# Mutating a minibinder against a DUF192 protein

Target, a DUF192 domain-containing protein from Microbacteriaceae (possibly a single domain of it): MTRQPSPTAKDALLRAASGQGADMFDDGYALHPIARQAAIATPSHWADLFVVSVDADGWVELADLDGGSVRCWHYDDLRDLLAPGAPVAVHTLYGVLAAGDELLNVSLARG

Starting design, an 85-residue minibinder: GLRVRFPNGIVAEERGGYINVTLPDGTVIEFSLAEIERHIEEHPRQFELMEELREELEARMSPPERQLFRIALALFAFYLARRAQ

A model of the two together, with the target as the first chain:
């Protein structure tokens, strides 16, 4: 293969790897099926939490019963899926939010 | 079925319609062969770029991101090996 990727495509990939954008992978779900199966295979990393708040920009505030908090981010608006007080789980190793039957990729931040 | 051992300690093995990926710590992750093939075939440029820029990308990743990335590249290499048969 003699063709080189364009400088723009290379720069986008390097920025996404630095946590500067979700566009490195199609649709913003980089390695989504791989992360899903990896999270399923490592059940000890799920933390049970509940929703504190959800905003229009993809931010979700979560809390545990001991006063700890977790912020996570998803590229889409989650207000139709998540309600304050709802029980959820977060896979803290691979960044997956489980809400009902939905598994979503999230970026994790502590708050 | 096909079985490949990667230098980073990951082992990928085809079992029926699945690929079992075994990590160095013994964790086994099961993937649908059809789903993984479809995913790679829908994103061929992305997987090629990930392989080309592997070292630069890994240097920027956290340990869990790097683990998922290495699994992705192992699956891509496994996919290519299957096609070469």

The target site includes two helical stretches, around K10–S18 and P33–A41, and loop residues such as M24, F25 and Y94. Much of it is nonpolar. The binder's strand 4 lies along target Q37, helix 1 meets target P33 and R36, helix 2 covers target L13 and L14, and helix 3 reaches target I34 and Y94.

All structures and binding outcomes here come from computation, not experiment. Every mutation is in the binder and is made on the current lead, initially the starting design.

## Step 1: E30P+E52D

E30, on strand 4, makes a backbone hydrogen bond to target Q37, while E52, on helix 2, grazes target Q4 and P5. The predicted outcome for target engagement is no real change, and the mutations are not kept.

P30 preserves the hydrogen bond, which may explain why proline is tolerated. D52 has no lasting contact. Binder M61 picks up target A17, while binder E35 loses its salt bridge to target R36.

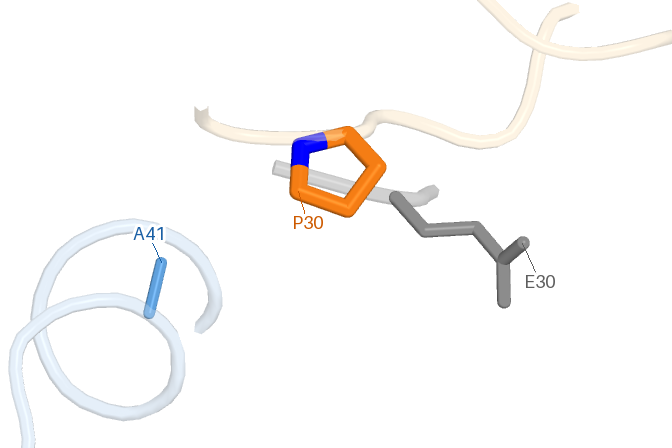
E30P near target A41, with the old side chain in gray, the new one in orange and target residues in blue. Throughout, dashed lines are the polar contacts of just the one model drawn; the description keeps to bonds found in a majority of the models.

## Step 2: T27I+L49I

T27, on strand 4, only brushes target A41 and T42; L49, on helix 2, rests against target P5 and L13. The modelled result is a gain in binding, and this variant becomes the current lead.

I27 sits against target T42, and I49 keeps only L13. Binder E65 gains target F25, while binder E56 leaves target L14. Replacing threonine's hydroxyl with hydrocarbon plausibly extends the strand's nonpolar contact, but neither mutation can be credited alone.

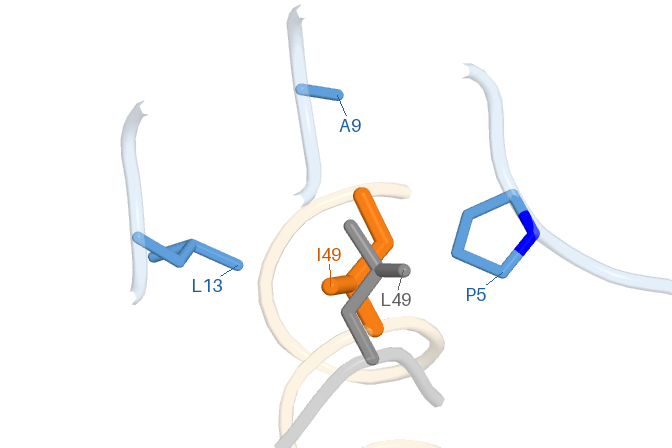
L49I with target P5, A9 and L13.

## Step 3: F69Y

F69, on helix 3, lightly contacts target M24. Against the current lead, F69Y is predicted to make a poorer binder.

Y69 meets target A17, but the binder repositions and its E65 loses target F25. The added hydroxyl may be awkward to accommodate on this nonpolar surface.

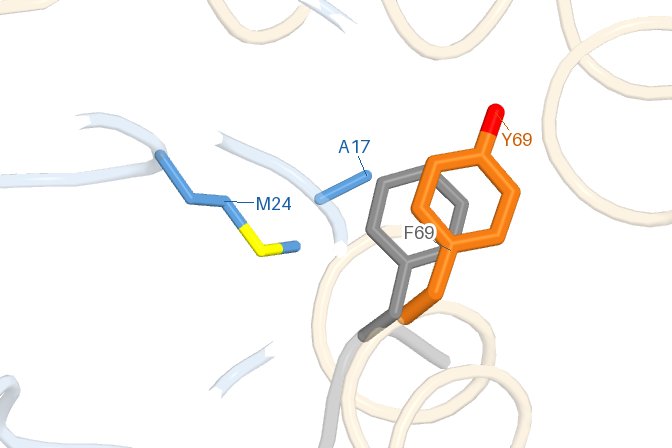
F69Y with target A17 and M24.

## Step 4: L57M+A72R

L57, on helix 2, contacts target L14, and A72, on helix 3, skims target I34. For this variant, we'd expect binding to be far weaker than the current lead's.

The model cannot place the binder reliably. A long, charged arginine beside target I34 is a plausible cause, though methionine may contribute.

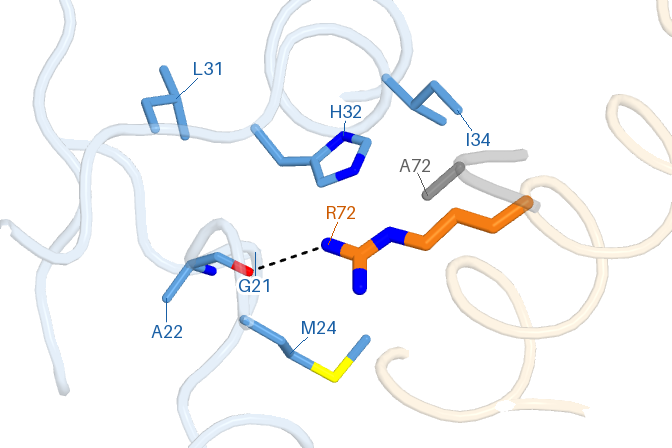
A72R among target G21, A22, M24, L31, H32 and I34.

## Step 5: E52Q+L75Y

E52 has no persistent contact in the current lead, while L75, on helix 3, leans on target I34. The computed outcome for engagement is a loss.

Q52 grazes target P5 and Y75 retains I34. The binder moves, its E35 gaining target P33 and its E65 losing F25. Tyrosine may be too bulky here, but its effect is not isolated.

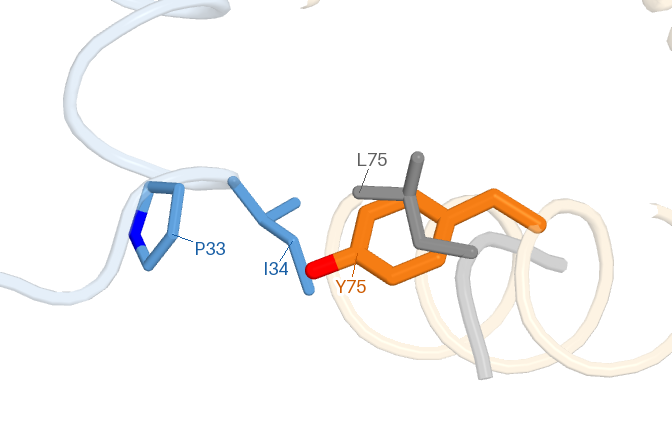
L75Y beside target P33 and I34.

## Step 6: L53Y

L53, on helix 2, makes glancing contact with target K10. The predicted result of L53Y is a loss of binding.

The binder settles differently, and Y53 holds no stable contact. The rigid ring probably fits this position less well than leucine.

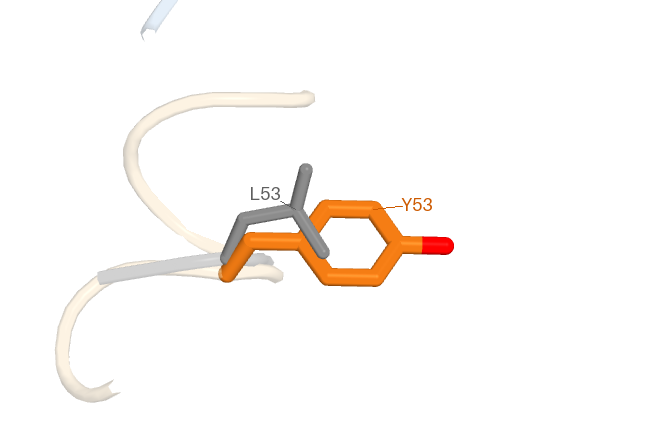
L53Y, with the old binder overlaid on the new pose and no target residue close enough to draw.

## Step 7: I29F+E52K

I29, on strand 4, nestles against target Q37, A38 and A41; E52 has no regular partner. These mutations are predicted to leave a much poorer binder than the current lead.

No trustworthy bound arrangement emerges. Phenylalanine may overfill the shallow surface formed by the target's alanines, although the charge reversal at binder position 52 could also matter.

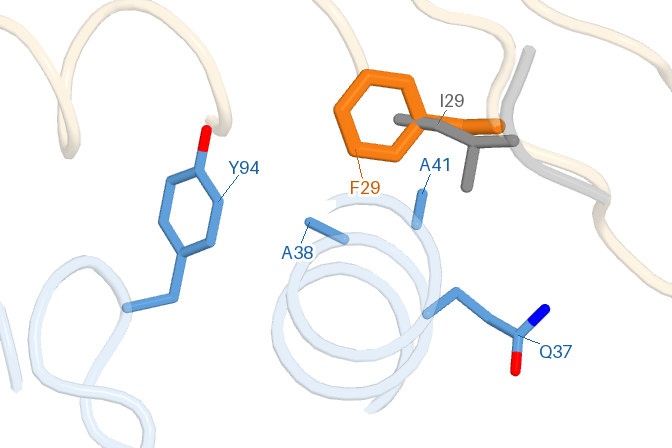
I29F with target Q37, A38, A41 and Y94.

## Step 8: E52G+M61N

Neither E52 nor the loop residue M61 consistently touches the target. We'd expect this variant to bind more weakly than the current lead.

G52 and N61 make no lasting contacts either, yet the binder shifts: its P64 loses target Y94 and its E65 loses F25. The effect may be indirect, since glycine tends to destabilize helices and asparagine removes a nonpolar side chain from the loop.

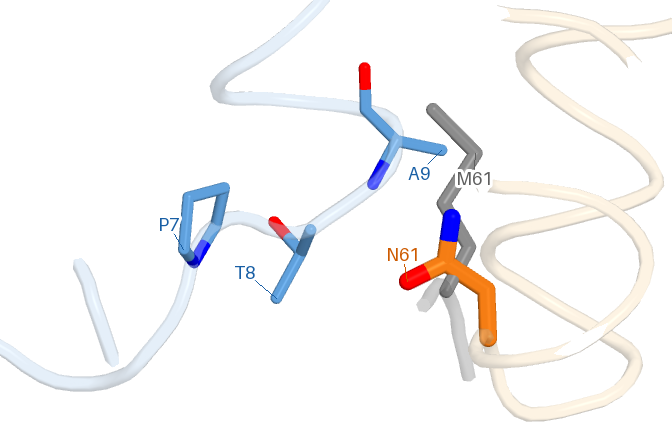
M61N near target P7, T8 and A9, with the old binder overlaid on the new pose.

## Step 9: I49V+R60N

On helix 2, I49 contacts target L13 and R60 contacts target L14. The modelled outcome for engagement is a loss.

V49 keeps L13, but N60 has no stable contact, and the displaced binder loses the contact between its E65 and target F25. Asparagine probably lacks the reach of arginine's hydrocarbon stem, though the smaller valine may share responsibility.

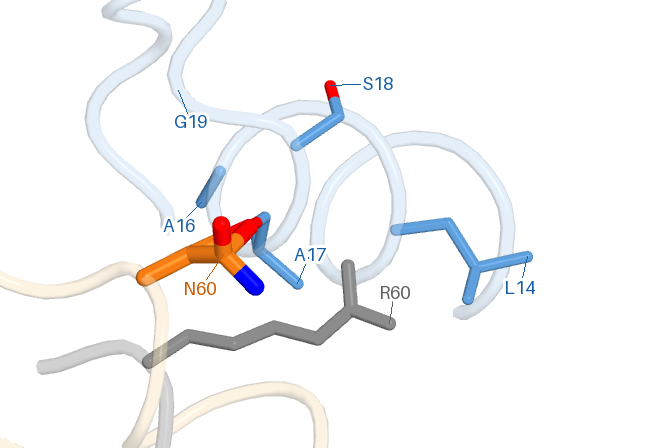
R60N with target L14, A16, A17, S18 and G19.

## Step 10: F31M

F31, on strand 4, lies against target I34 and Q37. The predicted result of F31M is a large loss of binding.

The binder's placement becomes uncertain. Methionine is also hydrophobic, so the ring's flat, rigid shape likely matters, whether for meeting the target or for supporting the binder's fold.

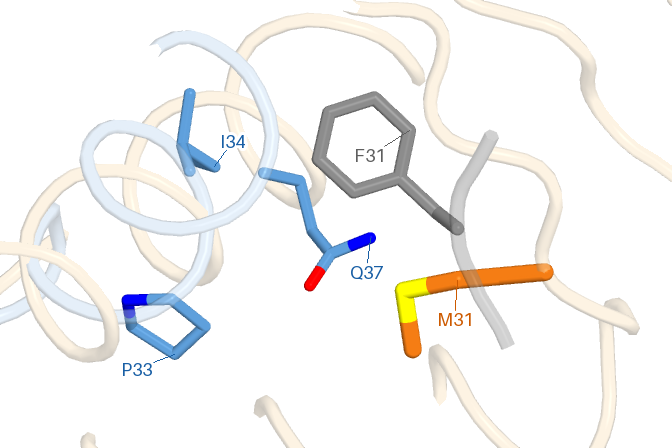
F31M by target P33, I34 and Q37, with the variant overlaid on the earlier design's pose.

## Step 11: Q46V

Q46, on helix 2, has no persistent contact in the current lead, although it hydrogen-bonds to the backbone of target M24 in the starting design. Q46V is predicted to make a poorer binder.

V46 reaches target A17 in an altered pose, while binder R60 and E65 lose target L14 and F25, respectively. Valine offers no side-chain hydrogen bond and suits helices less well; either could contribute.

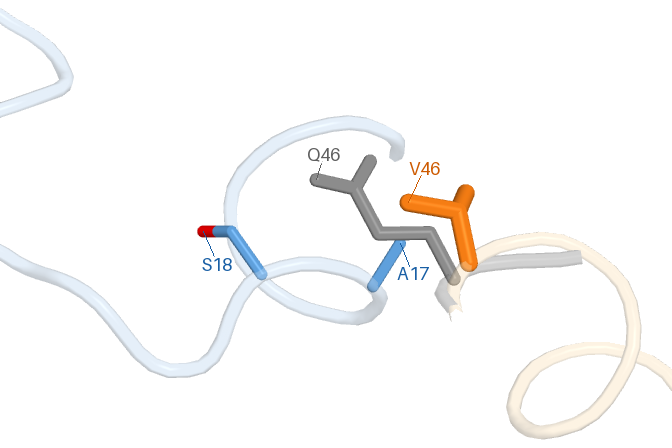
Q46V near target A17 and S18, with the old binder overlaid on the new pose.

## Step 12: H39F

H39, on helix 1, rests on target P33. For H39F, we'd expect stronger binding than the current lead's, and it takes over as lead, carrying T27I+L49I along.

F39 contacts target F25, H32 and P33. As the binder adjusts, its F47 and M50 gain target F25, its E65 loses it, and its E35 gains target P33. A nonpolar ring seems to suit this cluster of target rings better than the more polar histidine.

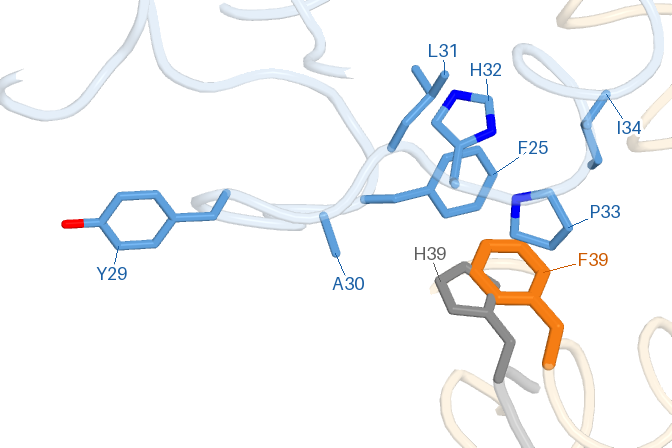
H39F among target F25, Y29, A30, L31, H32, P33 and I34.

## Step 13: Y18F+L53Y

Y18, on strand 3, makes no regular target contact, while L53 now sits against target K10. The computed outcome for engagement is a loss.

F18 remains without a partner and Y53 keeps K10. These contacts do not explain the decline.

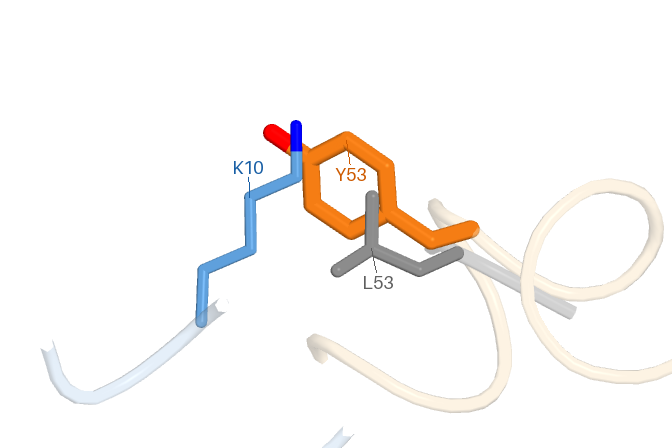
L53Y, from the double mutant, beside target K10.

## Step 14: L53Y

L53, which contacts target K10, now changes alone. The predicted result is a loss of binding.

Y53 retains K10, but binder E35 loses target P33. Tyrosine is thus unfavorable here with either H39 or F39 in the binder, suggesting a poor fit that could also account for step 13.

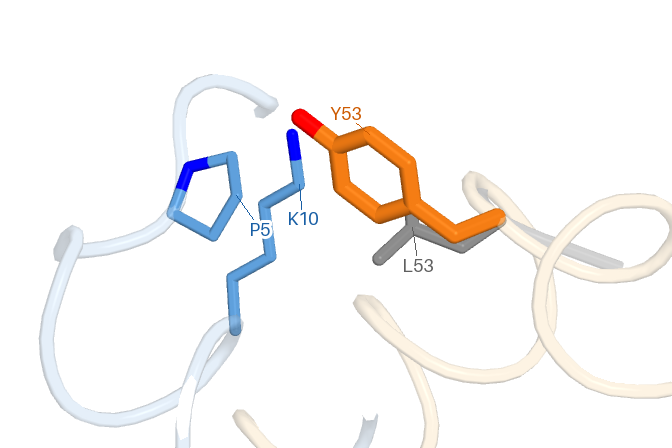
L53Y with target P5 and K10.

## Step 15: E35N

E35, on helix 1, touches target P33 and forms a salt bridge with target R36. E35N is predicted to leave a far poorer binder than the current lead.

N35 keeps neither contact. The binder moves, its F39 losing target F25 and H32 and its F47 losing F25. Glutamate's charge and reach probably help hold helix 1 in place, although the salt bridge disappears without a net penalty in step 1.

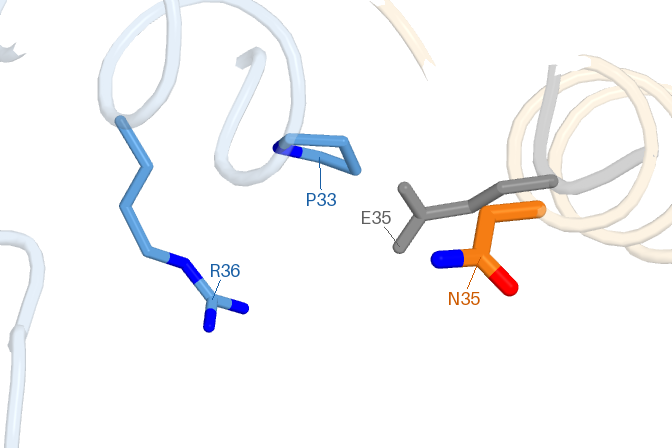
E35N with target P33 and R36.

## Step 16: R45Y+L57I

On helix 2, R45 brushes target P5, and L57 contacts target L13, L14 and M24. We'd expect this variant's binding to be on par with the current lead's, which stays in place.

Y45 meets target R3, while I57 retains L13 and M24 but not L14. Both mutations may be nearly neutral, or their effects may cancel.

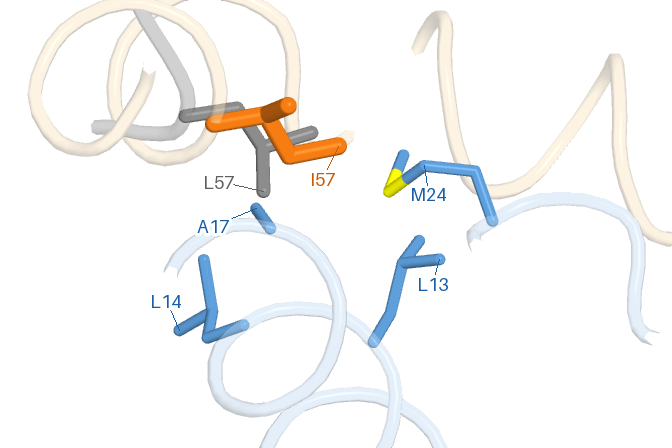
L57I with target L13, L14, A17 and M24.

## Step 17: E35Q+H43W

E35 engages target P33 and R36, and the loop residue H43 lies against target F25. The modelled outcome for engagement is a large loss.

Neither Q35 nor W43 holds a contact, and binder F39 and F47 slip off target F25 as the pose changes. The resemblance to step 15 points to the missing negative charge, but tryptophan's bulk may also interfere.

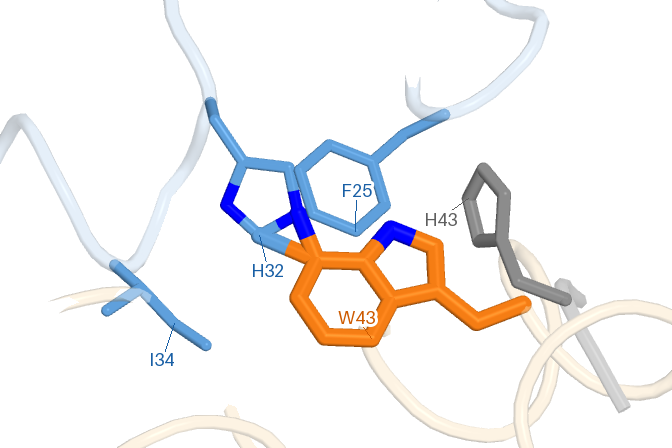
H43W with target F25, H32 and I34.

## The final design

The best design overall is the step 12 lead, T27I+L49I+H39F. It is predicted to bind far better than the starting design, with a confidently modelled interface.

Final sequence: GLRVRFPNGIVAEERGGYINVTLPDGIVIEFSLAEIERFIEEHPRQFEIMEELREELEARMSPPERQLFRIALALFAFYLARRAQ

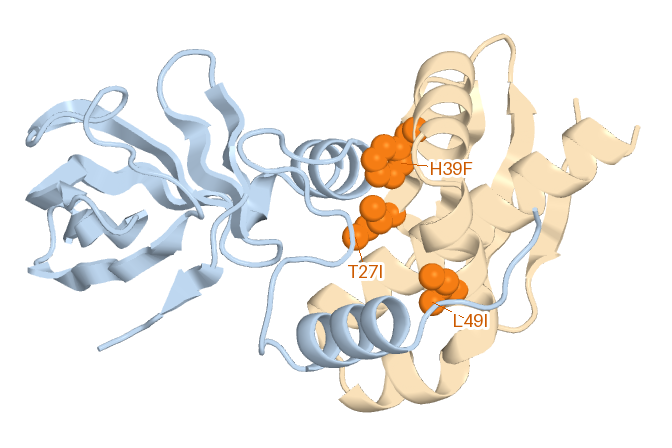
The final complex, with the target in pale blue, the binder in pale orange and side chains that differ from the start as orange spheres.

## What this target wants

The predictions favor a broad, closely fitted nonpolar interface. Around target F25, they favor phenylalanine at binder position 39, supported by binder H43, F47 and M50. Nearby, they favor binder E35 opposite target R36, and binder Q46, which can hydrogen-bond to the backbone of target M24.

Along target I34–T42, the preferred binder strand has an aromatic F31, aliphatic I27 and I29, and a backbone hydrogen bond from position 30 to target Q37. Over target K10–S18, the models favor medium aliphatic side chains at binder positions 49, 53 and 57, plus the long R60. Binder P64, L68, I71 and L75 add nonpolar contacts around target I34, A35 and Y94.

The clearest binder mutations to avoid, each unfavorable alone in the predictions, are F31M, E35N, Q46V, L53Y and F69Y. Extra bulk at binder positions 29, 43 and 75 and arginine at 72 are also suspect, though each is tested only alongside another mutation.